A tyrosine on a helix of the target, mRNA interferase, marked the binding site, with a largely nonpolar surface extending beside it. A 78-residue minibinder was varied against this site, and each variant was compared with the best design so far, called the reference. All structures and outcomes described here were computed, and none was checked by experiment.

Target sequence: MAAKYAPERGDIVWLTFDPQAGHEQAGRRPALVLSPKAYNAKTSLALICPITSQTKGYPFEVALPNGHVNGVILADQVRNLDWTARRAEKISSVSDEVLSEVLAKLSALM

Starting binder: PTVPEALAEELRRARENPDVHGSPRILRLYRLARRAAERADRGELEVEEDEEGVIVPPMTLVQLTMFLLRNLVLPMDQ

Computed backbone of the complex, before any changes:
């Protein structure tokens, strides 16, 4: 039996969003998974931060090193989303250093 | 107990034993909290009680998200 994918903390995933205007191709967005796999698998939910290529120099942006996904993680824009409904697909994983920086910025907001 | 109190307790247990993450009780409590958050975001602030006597107070979606971050993602002692 093949194990089905579930997002793990530190994964970068594609998520599909259905725009209100019906733009199907505009609906794929990358995001960083924060919540642990055990939670994600059992609930079909995941806490995520969106990733954007539109860098503004905003203090809660966390830069990604060059790779499969380029841009910044928006550490202050956490959402709890249904990753199965959004057809999550793993792209890559962030380093422990990047993940630690995101968590540090989240802790500062708390 | 309230839904936030019951959910926080179940999430604390899950940190001590990862096998309890996503238990039917955690998922049920989350759904109750999520529905209450959707009502509160619409200005519907009535307190409800489920069939087990768990109190469902209003809370916003932002409050629920911050609660989940504190209990699932951020370190407890630091």
């Amino acid at each position: 039996m093949a194990a089905k994918y579930a997002p793990e903390r530190g994964d970068i995933v594609w998520l599909t969003f259905d725009p209100q205007a019906g733009h199907e191709q505009a609906g794929r967005r990358p995001a960083l998974v924060l919540s642990p796999k055990a939670y994600n698998a059992k609930t079909s939910l995941a806490l995520i931060c969106p990733i954007t290529s539109q860098t503004k120099g905003y203090p809660f942006e966390v830069a990604l090193p060059n790779g499969h996904v380029n841009g910044v993680i928006l550490a202050d824009q956490v959402r709890n989303l249904d990753w199965t409904a959004r057809r999550a697909e793993k792209i890559s994983s962030v380093s422990d250093e990047v993940l630690s920086e995101v968590l540090a910025k989240l802790s500062a907001l708390m | 107990p309230t839904v936030p109190e019951a959910l926080a307790e179940e999430l604390r247990r899950a940190r001590e034993n990862p096998d309890v993450h996503g238990s039917p009780r955690i998922l049920r409590l989350y759904r109750l909290a999520r529905r209450a958050a959707e009502r509160a975001d619409r200005g519907e602030l009535e307190v409800e009680e489920d069939e087990e006597g768990v109190i469902v107070p209003p809370m916003t979606l932002v409050q629920l998200t911050m609660f989940l971050l504190r209990n699932l993602v951020l370190p407890m002692d630091q």

At the outset, binder helix 4 lay against target L34, L47, V78, N80, L106 and M110 and reached the tyrosine, Y39. Binder helices 2 and 3 met the target mainly between A38 and L45.

## Round 1: H21F

H21F, in binder helix 2, increased predicted affinity and was carried forward. The histidine had rested on target A38 and Y39 and made a backbone hydrogen bond to K42, whereas phenylalanine packed against all three. A nonpolar ring probably suited this patch, including the lysine's hydrocarbon stem.

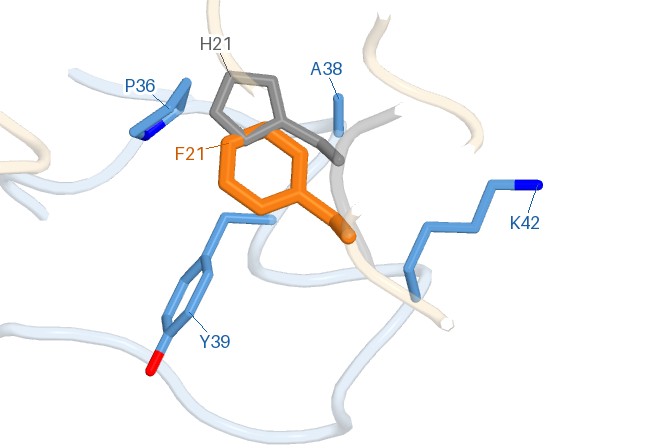
H21F beside target P36, A38, Y39 and K42, with the old side chain gray, the new one orange and target residues blue. Throughout, dashed lines are the polar contacts of just the one model drawn; the text goes by what most predictions agree on, which may be fewer bonds.

## Round 2: F21S/L72H

With F21S/L72H, the modelled interaction became far weaker, and the binder could not be placed reliably. In the reference, binder F21 covered target A38, Y39 and K42, while binder L72 touched Y39 and made a backbone hydrogen bond to target R9. Either polar replacement could have been responsible.

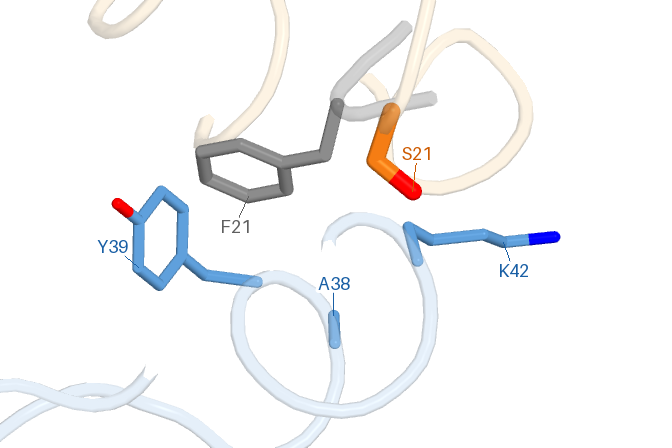
F21S, overlaid on the reference pose, with target A38, Y39 and K42.

## Round 3: L68I/V73E

L68I/V73E was predicted to impair binding severely, leaving no trustworthy arrangement of the complex. On binder helix 4, L68 had contacted target L47 and N80, and V73 had contacted target L34. The effects of altered branching and added charge could not be separated here.

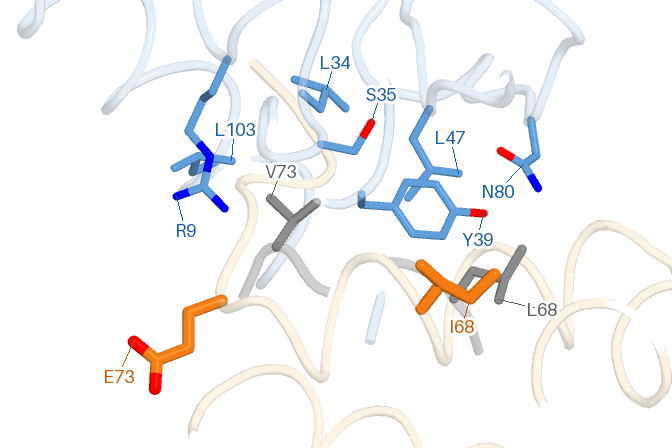
L68I/V73E, superimposed on the reference pose, with target R9, L34, S35, Y39, L47, N80 and L103.

## Round 4: V73E

V73E alone sharply decreased predicted affinity, again without a dependable binding mode. Putting a carboxylate where valine had met target L34 probably carried a heavy desolvation cost. This mutation was enough to account for the preceding result, leaving the effect of L68I unknown.

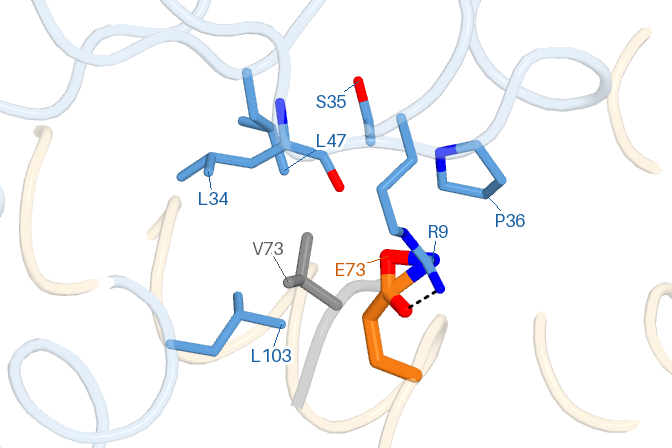
V73E amid target R9, L34, S35, P36, L47 and L103.

## Round 5: V62R/D77L

The modelled interaction grew stronger with V62R/D77L, which became the reference. Neither original helix 4 residue had contacted the target consistently. Now binder R62 hydrogen-bonded to the backbone of target D76, binder L77 leaned on target L103, and binder M76 reached target P36. Either mutation, or both, could have supplied the gain.

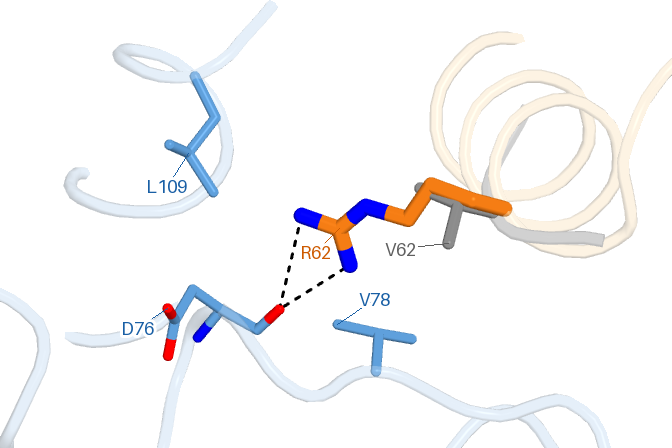
V62R near target D76, V78 and L109.

## Round 6: R62V/L72A

Predicted affinity fell steeply with R62V/L72A, and the binder's placement became uncertain. The pair removed both the arginine bonded to target D76 and the leucine that by then lay against target P36 and Y39, so neither loss was isolated.

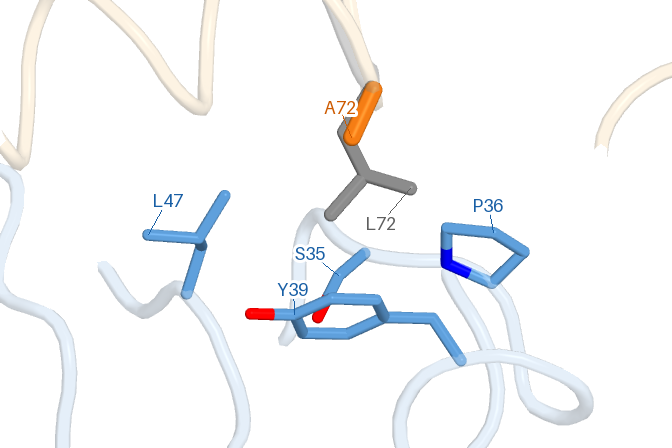
L72A with target S35, P36, Y39 and L47.

## Round 7: Y30F

Y30F, in binder helix 3, left predicted affinity essentially unchanged and was not retained. Tyrosine had touched target L45 and hydrogen-bonded to N80, whereas phenylalanine lay against target Y39 and T43. Several other contacts shifted too, and new packing may have offset the lost polar bonds.

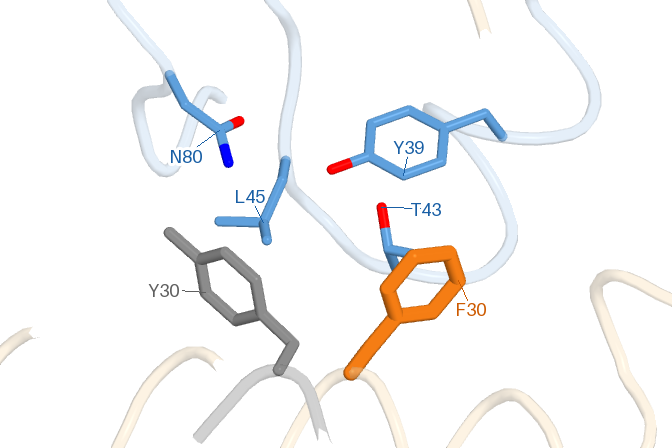
Y30F among target Y39, T43, L45 and N80.

## Round 8: L72H

On its own, L72H greatly weakened the modelled interaction, and no convincing complex emerged. The polar imidazole was presumably a poor substitute for leucine against target P36 and Y39. It could therefore have explained round 2, although that did not show F21S to be harmless.

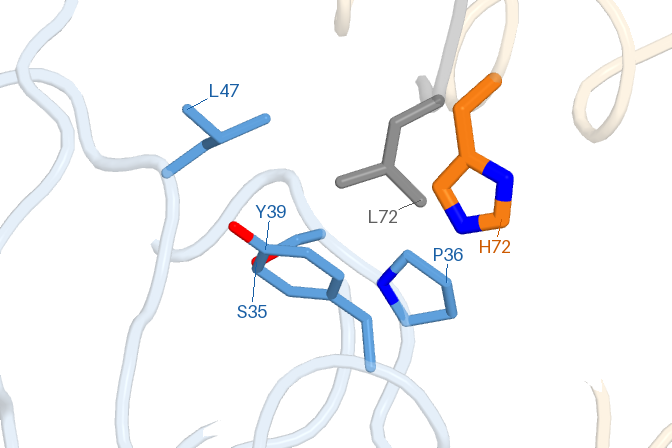
L72H beside target S35, P36, Y39 and L47.

## Round 9: I26F/L27R

I26F/L27R produced a large increase in predicted affinity, and both helix 3 mutations were kept. Binder I26 had made no lasting contact, while F26 grazed target Y39 and T43. Binder position 27 exchanged packing on T43 for a hydrogen bond to the backbone of target K42. These modest changes did not fully explain so large a gain or show which mutation supplied it.

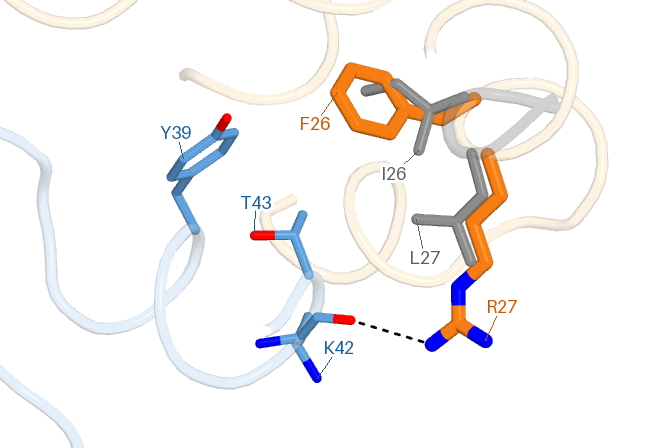
I26F/L27R with target Y39, K42 and T43.

## Round 10: R27Q

R27Q made little difference to predicted binding, so arginine stayed. Glutamine formed the same hydrogen bond to the backbone of target K42. Although contacts moved elsewhere, this suggested that a neutral donor could serve here as well as a charged one.

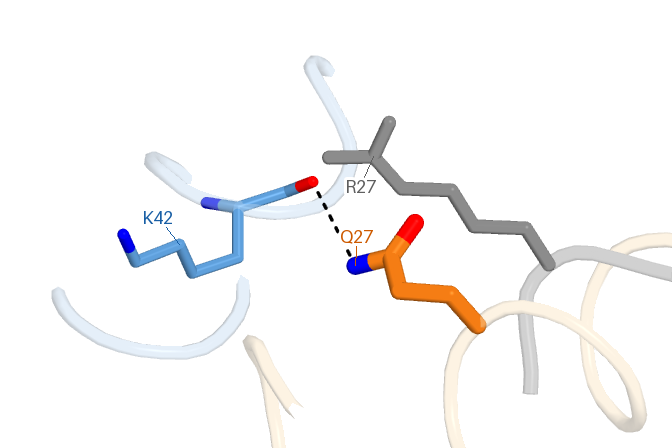
R27Q next to target K42.

## Round 11: L72F

Predicted affinity decreased with L72F. Like leucine, the ring contacted target P36 and Y39, but binder F21 lost target A38 and binder V73 lost target L34. The extra bulk may have nudged other parts of the interface out of place.

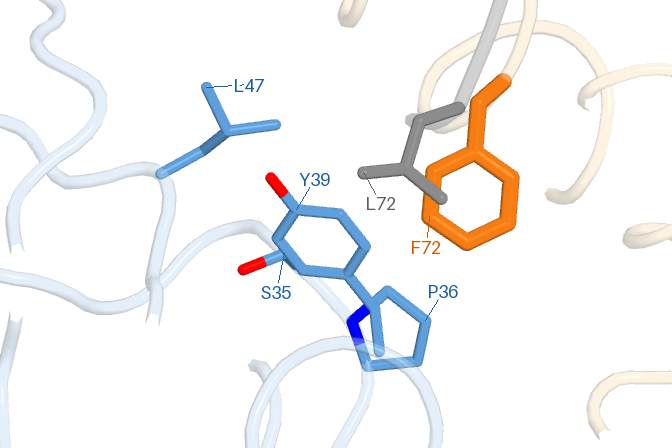
L72F near target S35, P36, Y39 and L47.

## Round 12: Y30L

Y30L was predicted to improve binding and entered the reference. Leucine gave up the tyrosine's contacts with target L45 and N80 and settled on T43. Binder F26 now packed against target Y39, and binder R34 against L45. The smaller residue may have let helix 3 seat better, outweighing losses that included binder R62's hydrogen bond and a salt bridge from binder D19 to target K42.

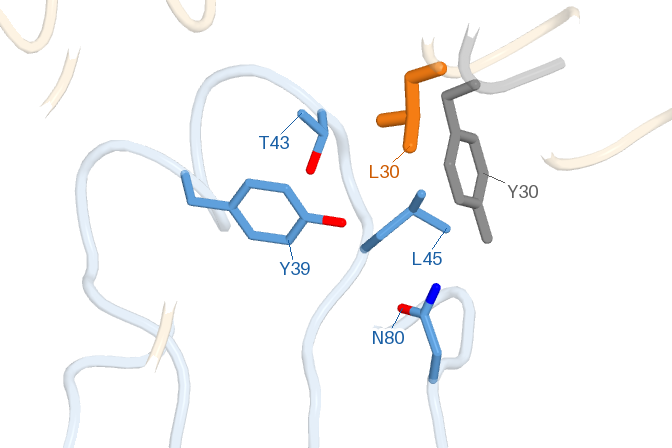
Y30L with target Y39, T43, L45 and N80.

## Round 13: L72A

L72A made the modelled interaction weaker. Alanine only brushed target P36 and no longer reached Y39. The polar bonds of binder D19 and R62 returned, but apparently could not make up for the missing leucine packing.

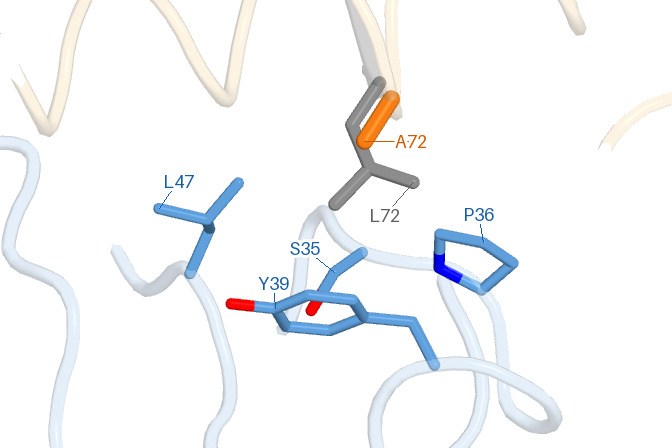
L72A alongside target S35, P36, Y39 and L47.

## Round 14: R70H/L77M

Predicted affinity held roughly steady with R70H/L77M, and the reference stood. Histidine took over arginine's contact with target M110, as methionine did leucine's with target L103. Both positions seemed to allow some latitude, though opposing effects could have cancelled.

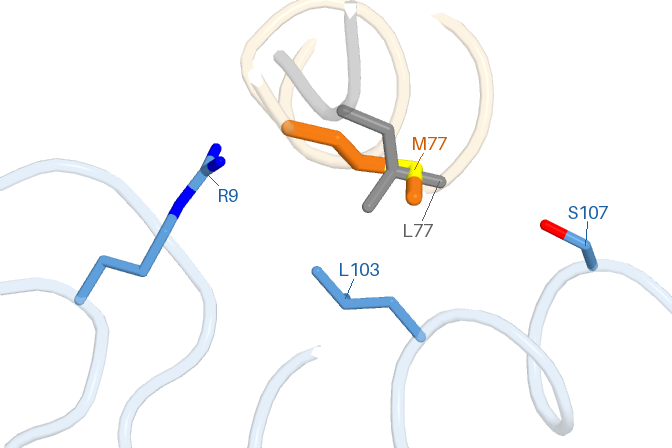
L77M near target R9, L103 and S107.

## Round 15: I55V

I55V, in binder strand 2, was predicted to impair binding. Neither side chain engaged the target consistently, and the only change was an added contact between binder T65 and target R79. The contacts did not explain the result.

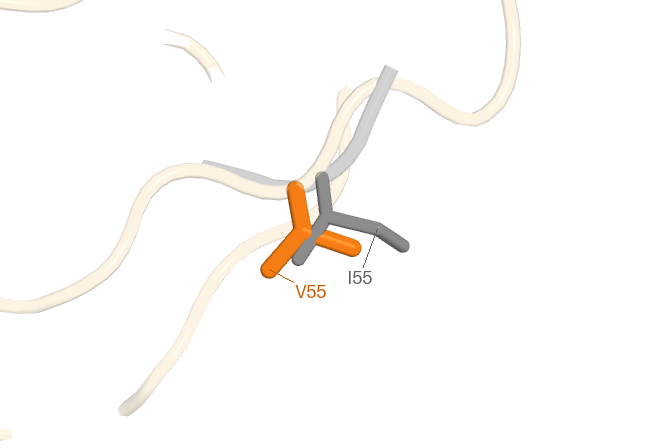
I55V, with no target residue close enough to be drawn.

## Round 16: F26S/R70F

F26S/R70F caused a large drop in predicted affinity and left the bound geometry unresolved. Serine removed the ring that had rested on target Y39, while phenylalanine replaced a flexible side chain against target M110. Lost packing, an ill-fitting ring or both might have been the cause.

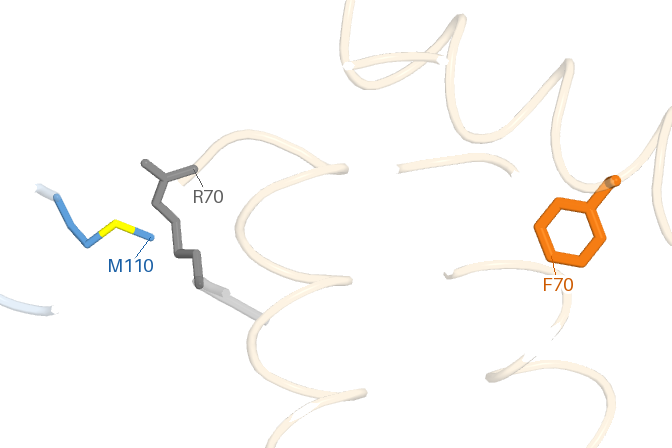
R70F, placed on the reference pose, with target M110.

## Round 17: L72Y

The modelled interaction was much weaker with L72Y. Tyrosine kept leucine's contact with target P36 but not with Y39, and binder F26, V73 and M76 parted from target Y39, L34 and P36, respectively. A bulky ring with a polar tip seemed to disturb the whole cluster.

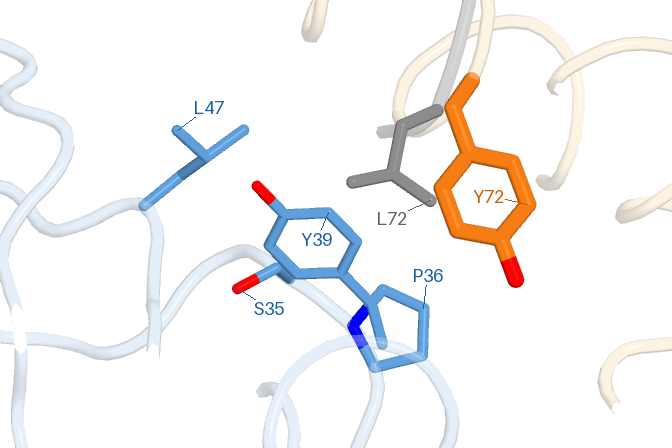
L72Y amid target S35, P36, Y39 and L47.

## Round 18: L30Y/V73D

L30Y/V73D lowered predicted affinity. The restored tyrosine regained target L45 and N80, while aspartate lost valine's contact with target L34 and merely skimmed R9. Binder L69 and L74 also lost target V78 and M110, respectively. Rounds 4 and 12 suggested that both mutations contributed, in unknown shares.

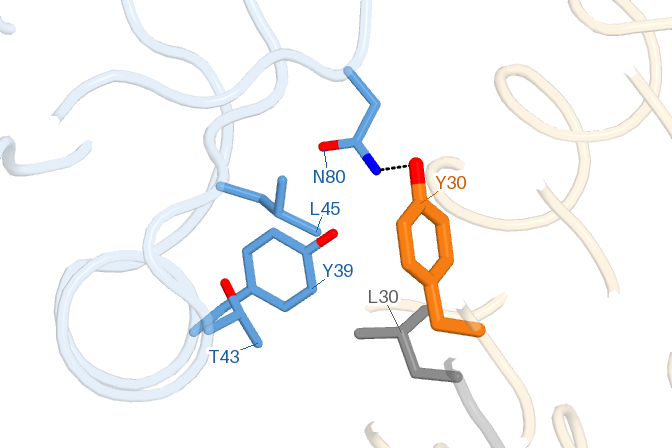
L30Y beside target Y39, T43, L45 and N80.

## Final design and target preferences

The best design was that of round 12, carrying H21F/I26F/L27R/Y30L/V62R/D77L. Its interface was confidently modelled, and its predicted binding was far stronger than that of the starting binder.

Final binder: PTVPEALAEELRRARENPDVFGSPRFRRLLRLARRAAERADRGELEVEEDEEGVIVPPMTLRQLTMFLLRNLVLPMLQ

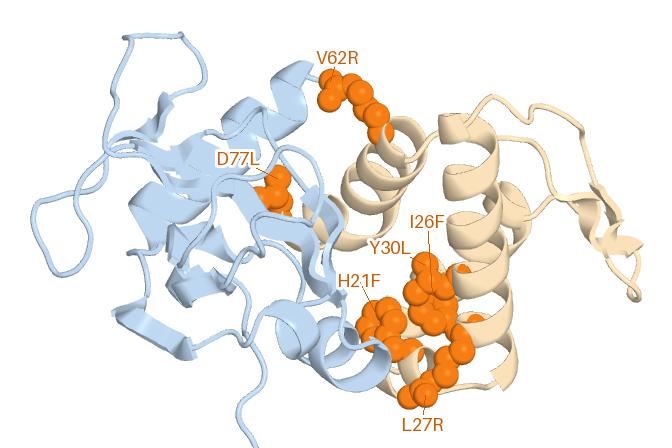
The final complex, with the target pale blue, the binder pale orange and side chains that differ from the start as orange spheres.

The predictions favored a nonpolar face on binder helix 4, with T65, L68 and L69 covering target L47, V78 and L106, and M66, L74 and L77 covering target L103 and M110. Most of these were never varied alone. The clearest preferences were leucine at binder position 72, against target P36 and Y39, and valine rather than an acid at 73, against target L34.

Around the target helix bearing Y39, the models favored phenylalanine at binder position 21, leucine over an aromatic residue at 30, and phenylalanine at 26 together with a hydrogen-bond donor at 27. Polar bonds to target D76 and N80 appeared dispensable. The predictions argued against smaller, aromatic or polar residues at binder position 72, negative charge at 73, and shortening I55, even though it lay away from the interface.